# Reshaping a minibinder against a STAS domain protein

A phenylalanine on a helix near the target's C-terminus offered a broad aromatic face to the starting design, a helical minibinder of 63 residues. The target was a STAS domain-containing protein from Opitutae. All structures and changes in binding described here were computed, and none was confirmed by measurement.

Target: MADSTKPIFLVDAYADPVVVRIDGRASFLNSAALKDFFTAMIGQGKTRFAVDFKACASMDSTFLGVLAGAAIQLRRLSPPGSLTLVRVGERNLELIRNLGLHRLAVVDPGQVSIPEQGGQALDAKALGEVESARMVLEAHENLVATDADNAAKFQDVLTFLRAQIGGR

Starting binder: DDILELIGIMTFLMANEKPPISENELKYFKEKYEKFKKKYKDSGNPIIQRLLRRFKEMLKEKQ

In silico complex, binder last:
Amino acid sequence: MADSTKPIFLVDAYADPVVVRIDGRASFLNSAALKDFFTAMIGQGKTRFAVDFKACASMDSTFLGVLAGAAIQLRRLSPPGSLTLVRVGERNLELIRNLGLHRLAVVDPGQVSIPEQGGQALDAKALGEVESARMVLEAHENLVATDADNAAKFQDVLTFLRAQIGGR
Amino acid sequence: DDILELIGIMTFLMANEKPPISENELKYFKEKYEKFKKKYKDSGNPIIQRLLRRFKEMLKEKQ
């Protein structure tokens, strides 16, 4: 209850690469704002992004699907952009590898230039039930696009979400 | 919304193929499973029933 005011994503849109820092649990509950942030920044011409996992306590596949979506979008640019994941840690790396995100993003490249402080908190974005289901579905479709084995992994969830939104 | 909570728990478990979860977390997820099972027991929707079956399977894998 007391933790509802603490931001999960801190961003620096003026850095190059653009920086996203995770402070806590990155999940379907808070990834809508992050998805919008990536979309807005890429639309403004930003092409290089870094995500700092040092303070990432846990994450789910919806969050990783949002990252996958950003990575796919960046790779389609001419010239291609990039998504770099830094200070990932062993546990979080396991999840990233399990879902294949390491194929689209650069993981811990050994050159880290992340500001120690600063950045702007992303405000939480409240979504309705249908909008939330659509975001979760899109994130998992991004994971399938990343690694086709994810289709089988999430089959039952994908089937349910598609039915919930009326056959997207 | 209970359905989105169910989906969130299941996708968390799917992404964590090795059991990184604690005994307290496992107990919590089992309690959630029983709650969802009871809530949807009379649902004729085969997709929801398949989802619950998969959830039960994943909980057994984490034991």

That residue, target Phe160, met Ile3 and Ile7 from the binder's first helix and Ile47, Ile48 and Leu51 from its third. Each step made replacements in the baseline, the best binder so far, and only predicted improvements were carried forward.

## Step 1: p.Phe12Tyr

Binder Phe12, in the first helix, grazed target Met59. Computationally, the binder carrying p.Phe12Tyr bound comparably to the baseline. The tyrosine only brushed target Arg25, Ser58 and Asp60, so its hydroxyl apparently found no firm partner.

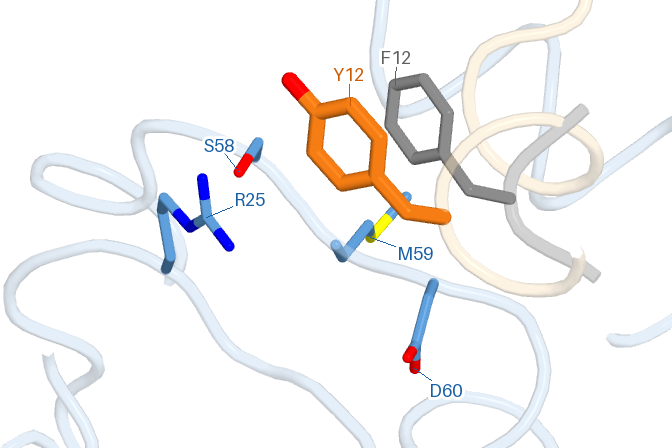
The p.Phe12Tyr site with target Arg25, Ser58, Met59 and Asp60, showing the old side chain in gray, the new in orange and target residues in blue. Only one of the repeated predictions is pictured each time, with dashes for its possible hydrogen bonds; the text follows the consensus of the predictions, so the two can differ.

## Step 2: p.Glu17Ser + p.Lys18Phe + p.Leu51Val

In a binder loop, Glu17 formed a salt bridge with target Lys153, and Lys18 skimmed target Glu94. Binder Leu51 rested on target Asp156, Val157 and Phe160. The combination probably impaired binding. No reliable arrangement of the complex emerged, and no replacement could be blamed individually.

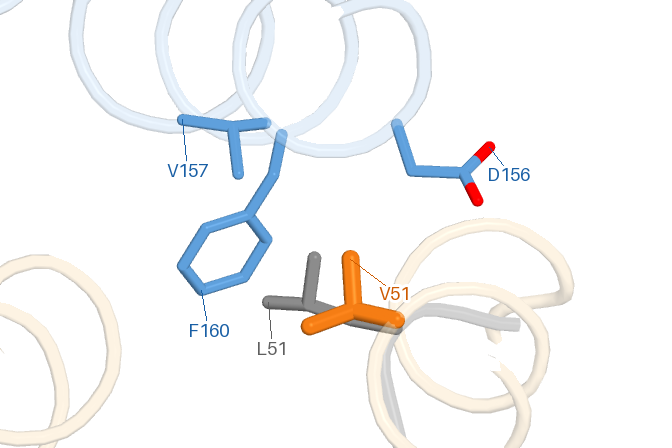
The p.Leu51Val site with target Asp156, Val157 and Phe160.

## Step 3: p.Leu4Ala + p.Phe12Tyr + p.Met14Glu

Along the binder's first helix, Leu4 met target Ala133, Phe12 grazed target Met59, and Met14 lay against target Phe154 and Val157. In the model, these replacements left the binder worse at binding. Its placement became uncertain. Shortening a leucine and bringing a carboxylate to a hydrophobic patch could both have been costly.

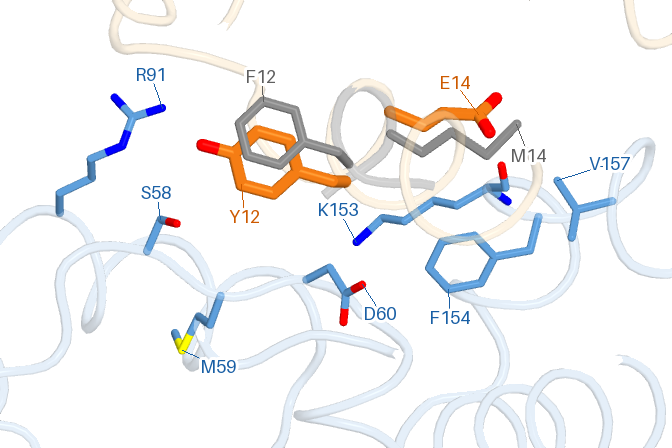
The p.Met14Glu and p.Phe12Tyr sites, with target residues including Met59, Phe154 and Val157.

## Step 4: p.Glu17Leu + p.Ile47Val + p.Leu51Pro

Binder Glu17 paired with target Lys153, while Ile47 and Leu51 both contacted target Phe160. There was reason to expect weaker binding from this set. The complex could not be modelled convincingly. Proline, which lacks a backbone amide hydrogen, may have disrupted the third helix, though its effect was not isolated.

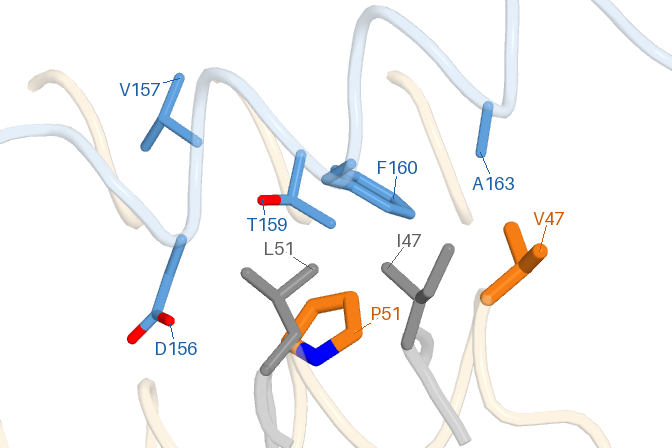
The p.Leu51Pro and p.Ile47Val sites, with target residues including Asp156, Val157 and Phe160.

## Step 5: p.Thr11Ala + p.Arg50Ala

Thr11, in the binder's first helix, touched target His140 and Val157, and Arg50, in the third, made a salt bridge with target Asp156. With both replaced by alanine, the predicted hold was looser. There was no dependable structure to inspect, but losing the charge pair was one possible cause.

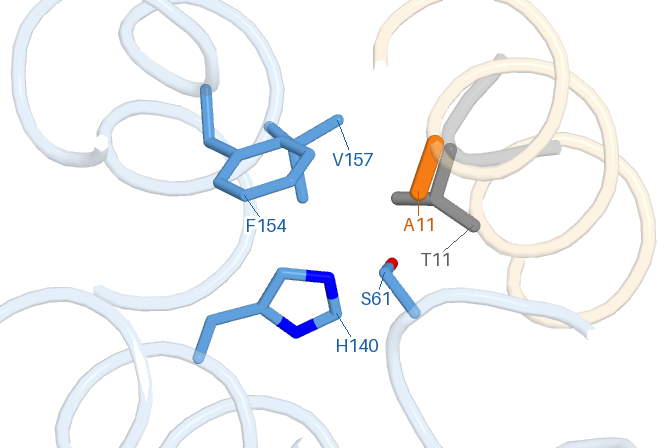
The p.Thr11Ala site with target Ser61, His140, Phe154 and Val157.

## Step 6: p.Asp42Asn

Binder Asp42 sat in a loop without lasting target contact. Computationally, the p.Asp42Asn variant bound much like the baseline. Asparagine also stayed clear of the target, which probably explained why removing the charge mattered little.

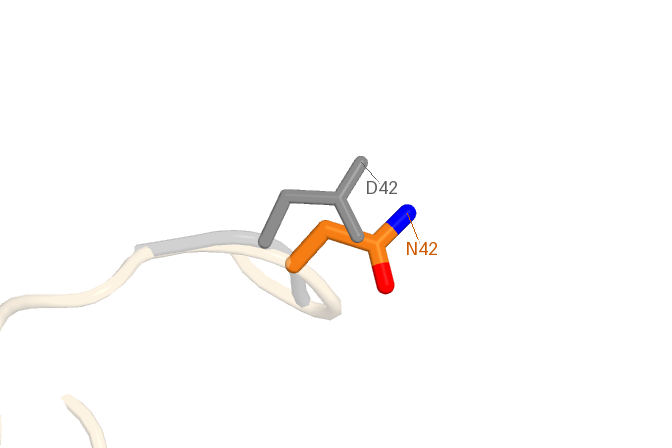
The p.Asp42Asn site, with no target residue near enough to draw.

## Step 7: p.Met10Ile

Binder Met10 belonged to the first helix but had no consistent target partner. Replacing it with isoleucine probably made no difference to binding. Ile10 lightly touched target Val157 while binder Leu51 lost that contact, perhaps an even trade.

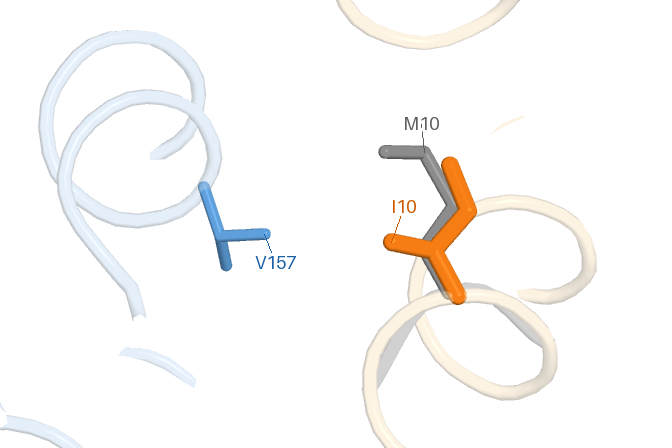
The p.Met10Ile site with target Val157.

## Step 8: p.Gly8Ser + p.Met14Arg + p.Pro19Leu

In the binder's first helix, Gly8 just reached target Phe28, and Met14 lay on target Phe154 and Val157. Pro19, in the following loop, had no steady partner. In the model, the trio left the binder far better at binding, and it became the baseline.

Ser8 settled against target Phe28 and hydrogen-bonded to target Asp60. Arg14 lay along target Lys153 and hydrogen-bonded to the target backbone at Ala152 and Lys153, while Leu19 reached target Glu94. Binder Leu4, Glu5 and Ile7 gained packing, although the Glu17 salt bridge disappeared. Added polar anchors and closer packing plausibly seated the helix better, but the credit belonged to the set.

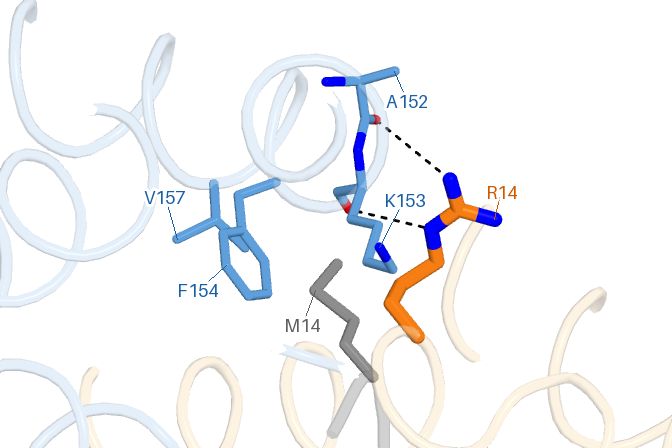
The p.Met14Arg site with target Ala152, Lys153, Phe154 and Val157.

## Step 9: p.Ile47Leu

Binder Ile47 leaned on target Phe160. There was reason to expect stronger binding with p.Ile47Leu, and it was kept. Leucine met the same ring, and binder Phe12 lost contact with target Leu95, so the contacts did not explain the gain.

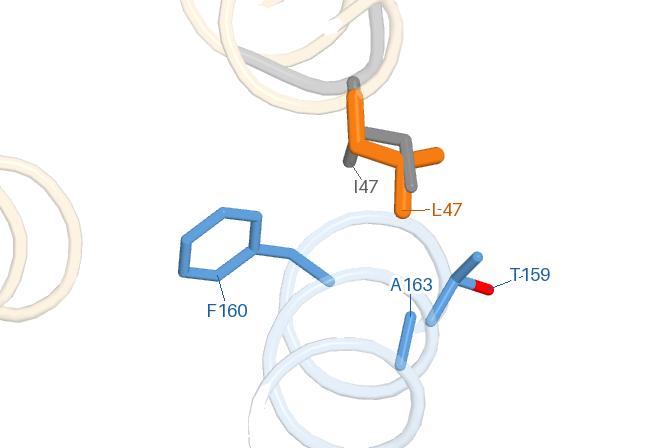
The p.Ile47Leu site with target Thr159, Phe160 and Ala163.

## Step 10: p.Thr11Ala + p.Lys18Gly

Binder Thr11 now hydrogen-bonded to target Ser61 and touched target Phe154 and Val157, while Lys18 had no stable contact. With these replacements the predicted hold was tighter, and both entered the baseline.

The binder shifted, with Ala11 against target His140 and Val157. Binder Asp1 and Ile3 engaged target Gln164, while Ile3 left target Phe160 and Ser8 lost its hydrogen bond. A smaller side chain and a more flexible loop may together have let the helix reseat.

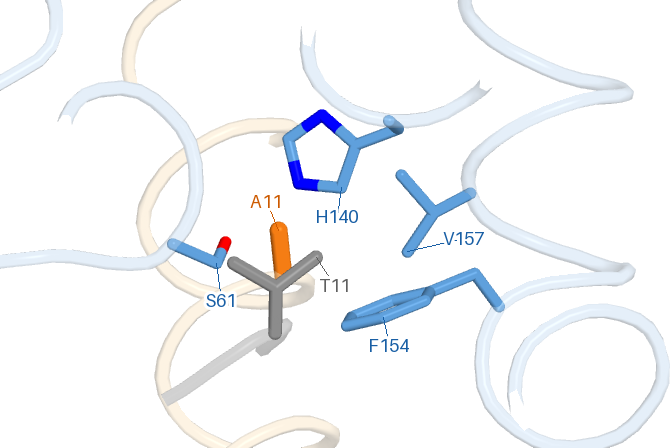
The p.Thr11Ala site among target Ser61, His140, Phe154 and Val157.

## Step 11: p.Leu4Met

Binder Leu4 nestled among target Phe28, Ser132, Ala133 and Val136. Computationally, the p.Leu4Met variant bound less well than the baseline. Methionine traded target Val136 for Leu161, and the binder's N-terminus lost its contacts with target Gln164. Branched leucine seemed to fit this hollow better than a longer, more flexible chain.

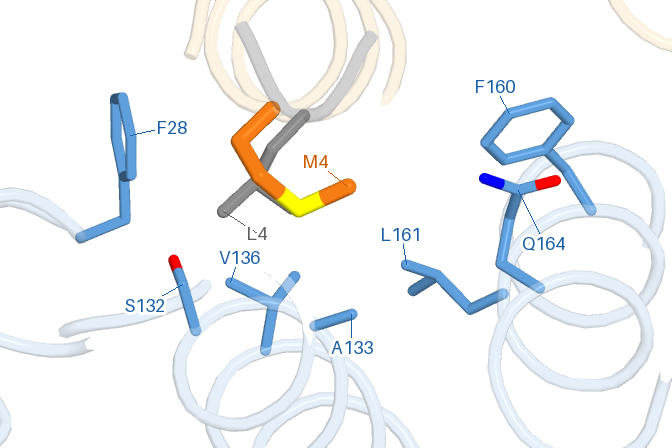
The p.Leu4Met site, with target residues including Phe28, Ala133, Val136 and Leu161.

## Step 12: p.Asp1Ser

Binder Asp1 hydrogen-bonded to target Gln164 but sat against the like charge of target Glu129. Serine here probably left binding unchanged. It scarcely reached Glu129 and lacked the hydrogen bond, so relief from repulsion may have offset the lost interaction.

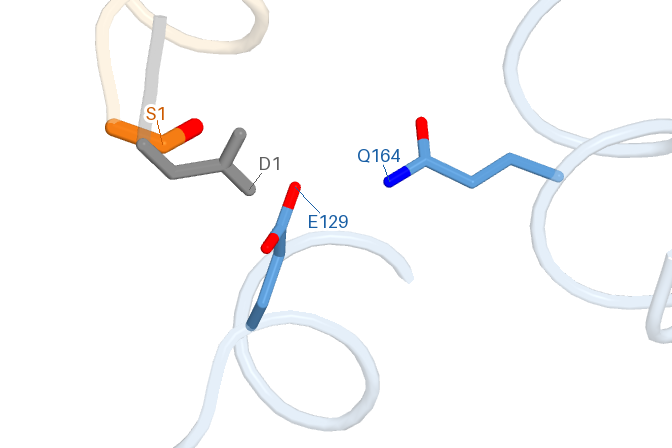
The p.Asp1Ser site with target Glu129 and Gln164.

## Step 13: p.Leu47Gly

Binder Leu47 covered target Phe160, Ala163 and Gln164. In the model, p.Leu47Gly left the binder no better or worse at binding. Glycine hardly touched Phe160, but binder Ile3, Ile7 and Ala11 gained packing, suggesting that the first helix compensated. Leucine stayed in the baseline.

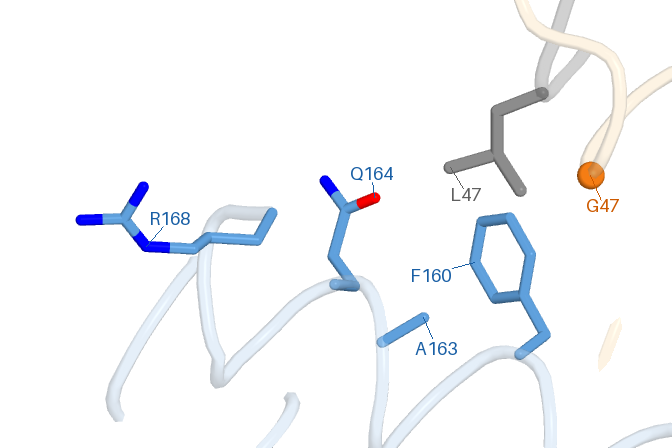
The p.Leu47Gly site with target Phe160, Ala163, Gln164 and Arg168.

## Step 14: p.Asn16His + p.Leu51Val

Asn16, ending the binder's first helix, brushed target Leu95 and Asn98, and Leu51 rested on target Phe160. There was reason to expect that the pair strengthened binding, and both were retained. His16 packed against Leu95, while Val51 kept the Phe160 contact and binder Leu47 lost it. The histidine ring may have offered Leu95 more surface, though neither replacement was tested alone.

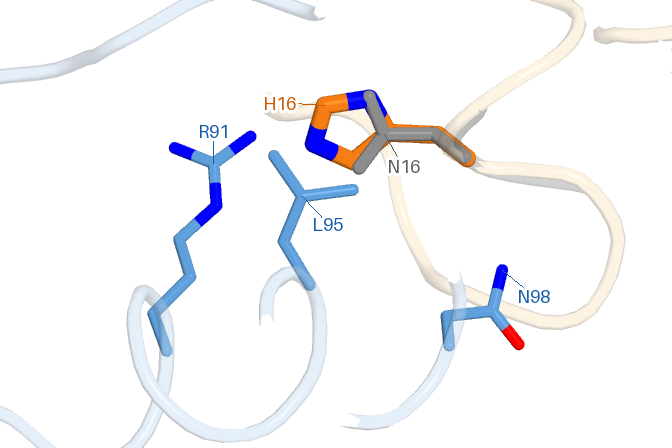
The p.Asn16His site with target Arg91, Leu95 and Asn98.

## Step 15: p.Phe12Tyr

Binder Phe12 by now lay against target Asp60. With tyrosine, the predicted hold was neither tighter nor looser. The ring kept its contact and added a hydrogen bond to target Arg91, which perhaps only repaid the cost of displacing water.

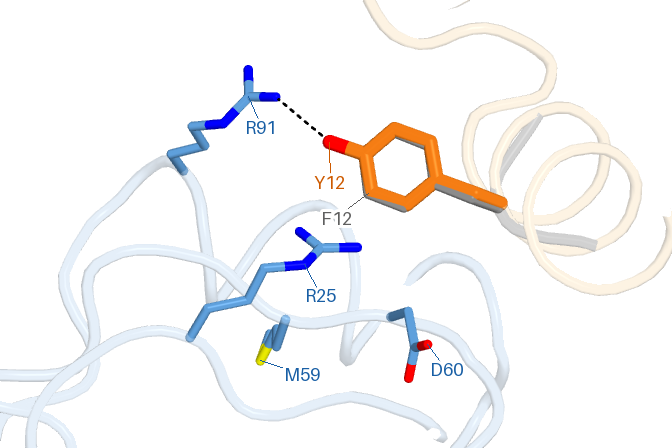
The p.Phe12Tyr site with target Arg25, Met59, Asp60 and Arg91.

## Step 16: p.Arg14Trp

Binder Arg14 ran along target Lys153 and Phe154 and formed a salt bridge with target Asp156. Computationally, the p.Arg14Trp variant bound far worse than the baseline. Tryptophan preserved the packing but lost the bridge, and binder Asp1, Ile3 and Leu4 lost contacts too. Bulk apparently could not substitute for arginine's charged, hydrogen-bonding tip.

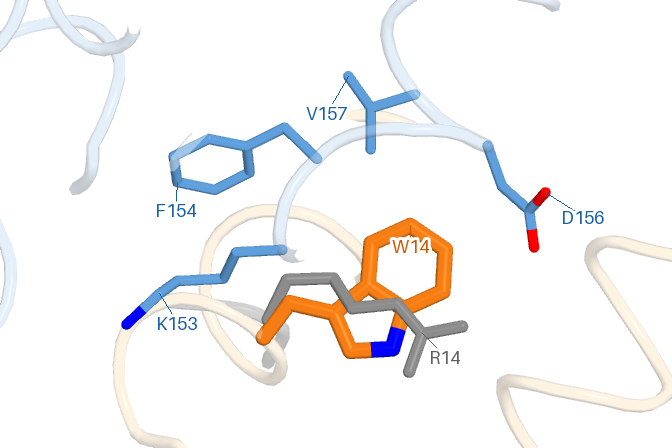
The p.Arg14Trp site with target Lys153, Phe154, Asp156 and Val157.

## Step 17: p.Ile3Trp + p.Ser8Leu + p.Ala15Gln

In the binder's first helix, Ile3 touched target Gln164, Ser8 met target Phe28, and Ala15 sat against target Leu99 and Phe154. In the model, the replacements left the binder far worse at binding. Trp3 and Leu8 reached additional residues, but Gln15 moved toward target Asp60, Ser61 and Leu95, and binder Leu4 lost target Phe28 and Ser132. Together, the larger side chains may have spoiled a close fit despite their new contacts.

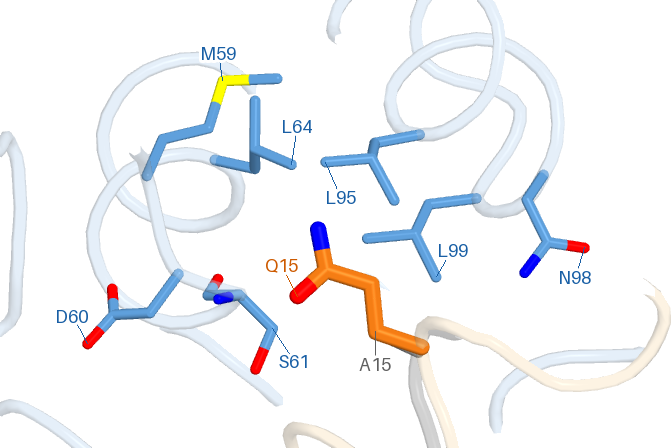
The p.Ala15Gln site, with target residues including Asp60, Ser61, Leu95 and Asn98.

## Step 18: p.Ser8Trp + p.Tyr28Phe

Binder Ser8 contacted target Phe28, and Tyr28, in the binder's second helix, touched target Met1. There was reason to expect weaker binding from this pair. Trp8 kept its neighbour and hydrogen-bonded to target Asp60, but the binder's new phenylalanine lost Met1, and Leu4 slipped off target Val136. Either crowding at position 8 or the missing hydroxyl could have contributed.

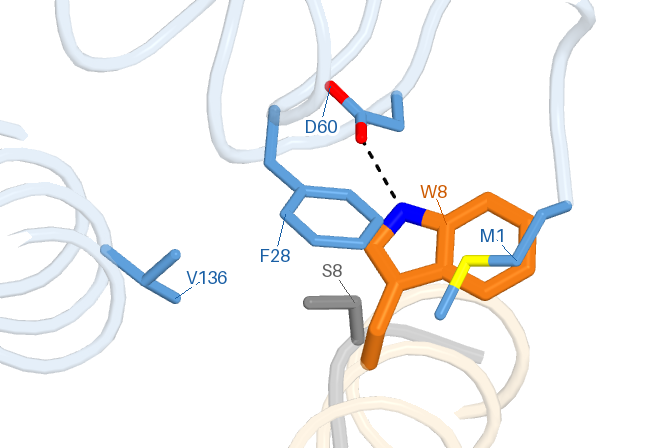
The p.Ser8Trp site with target Met1, Phe28, Asp60 and Val136.

## The resulting binder

The best design came from step 14 and carried p.Gly8Ser + p.Thr11Ala + p.Met14Arg + p.Asn16His + p.Lys18Gly + p.Pro19Leu + p.Ile47Leu + p.Leu51Val. It was predicted to bind far better than the start, with a confidently modelled interface.

Final binder: DDILELISIMAFLRAHEGLPISENELKYFKEKYEKFKKKYKDSGNPLIQRVLRRFKEMLKEKQ

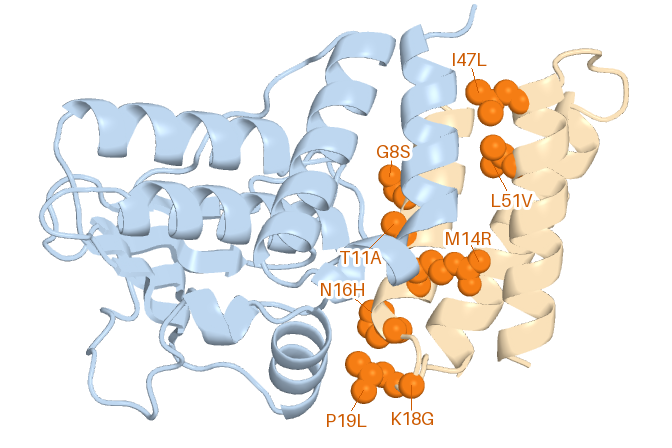
The final complex, with the target pale blue, the binder pale orange and side chains that differ from the start as orange spheres.

## What this target wanted

The predictions favored a closely seated first helix. Binder Leu4 fitted between target Phe28 and Val136, and Ile7 covered target Phe160 and Leu161. Small residues at binder positions 8, 11 and 15 appeared to suit the close approaches, although that evidence came from combined replacements. The clearest preference was for arginine at position 14, within reach of target Asp156.

Around that helix, binder His16 and Leu19 packed against target Leu95, and Glu25 paired with target Arg91. Binder Met10, Arg50, Val51 and Arg54 surrounded target Phe160, with Arg54 also bridging to Asp156.

The predictions argued against methionine at binder position 4 and tryptophan at 14. Less directly, they disfavored glutamate at 14, proline in the third helix, and added bulk at positions 3, 8 and 15.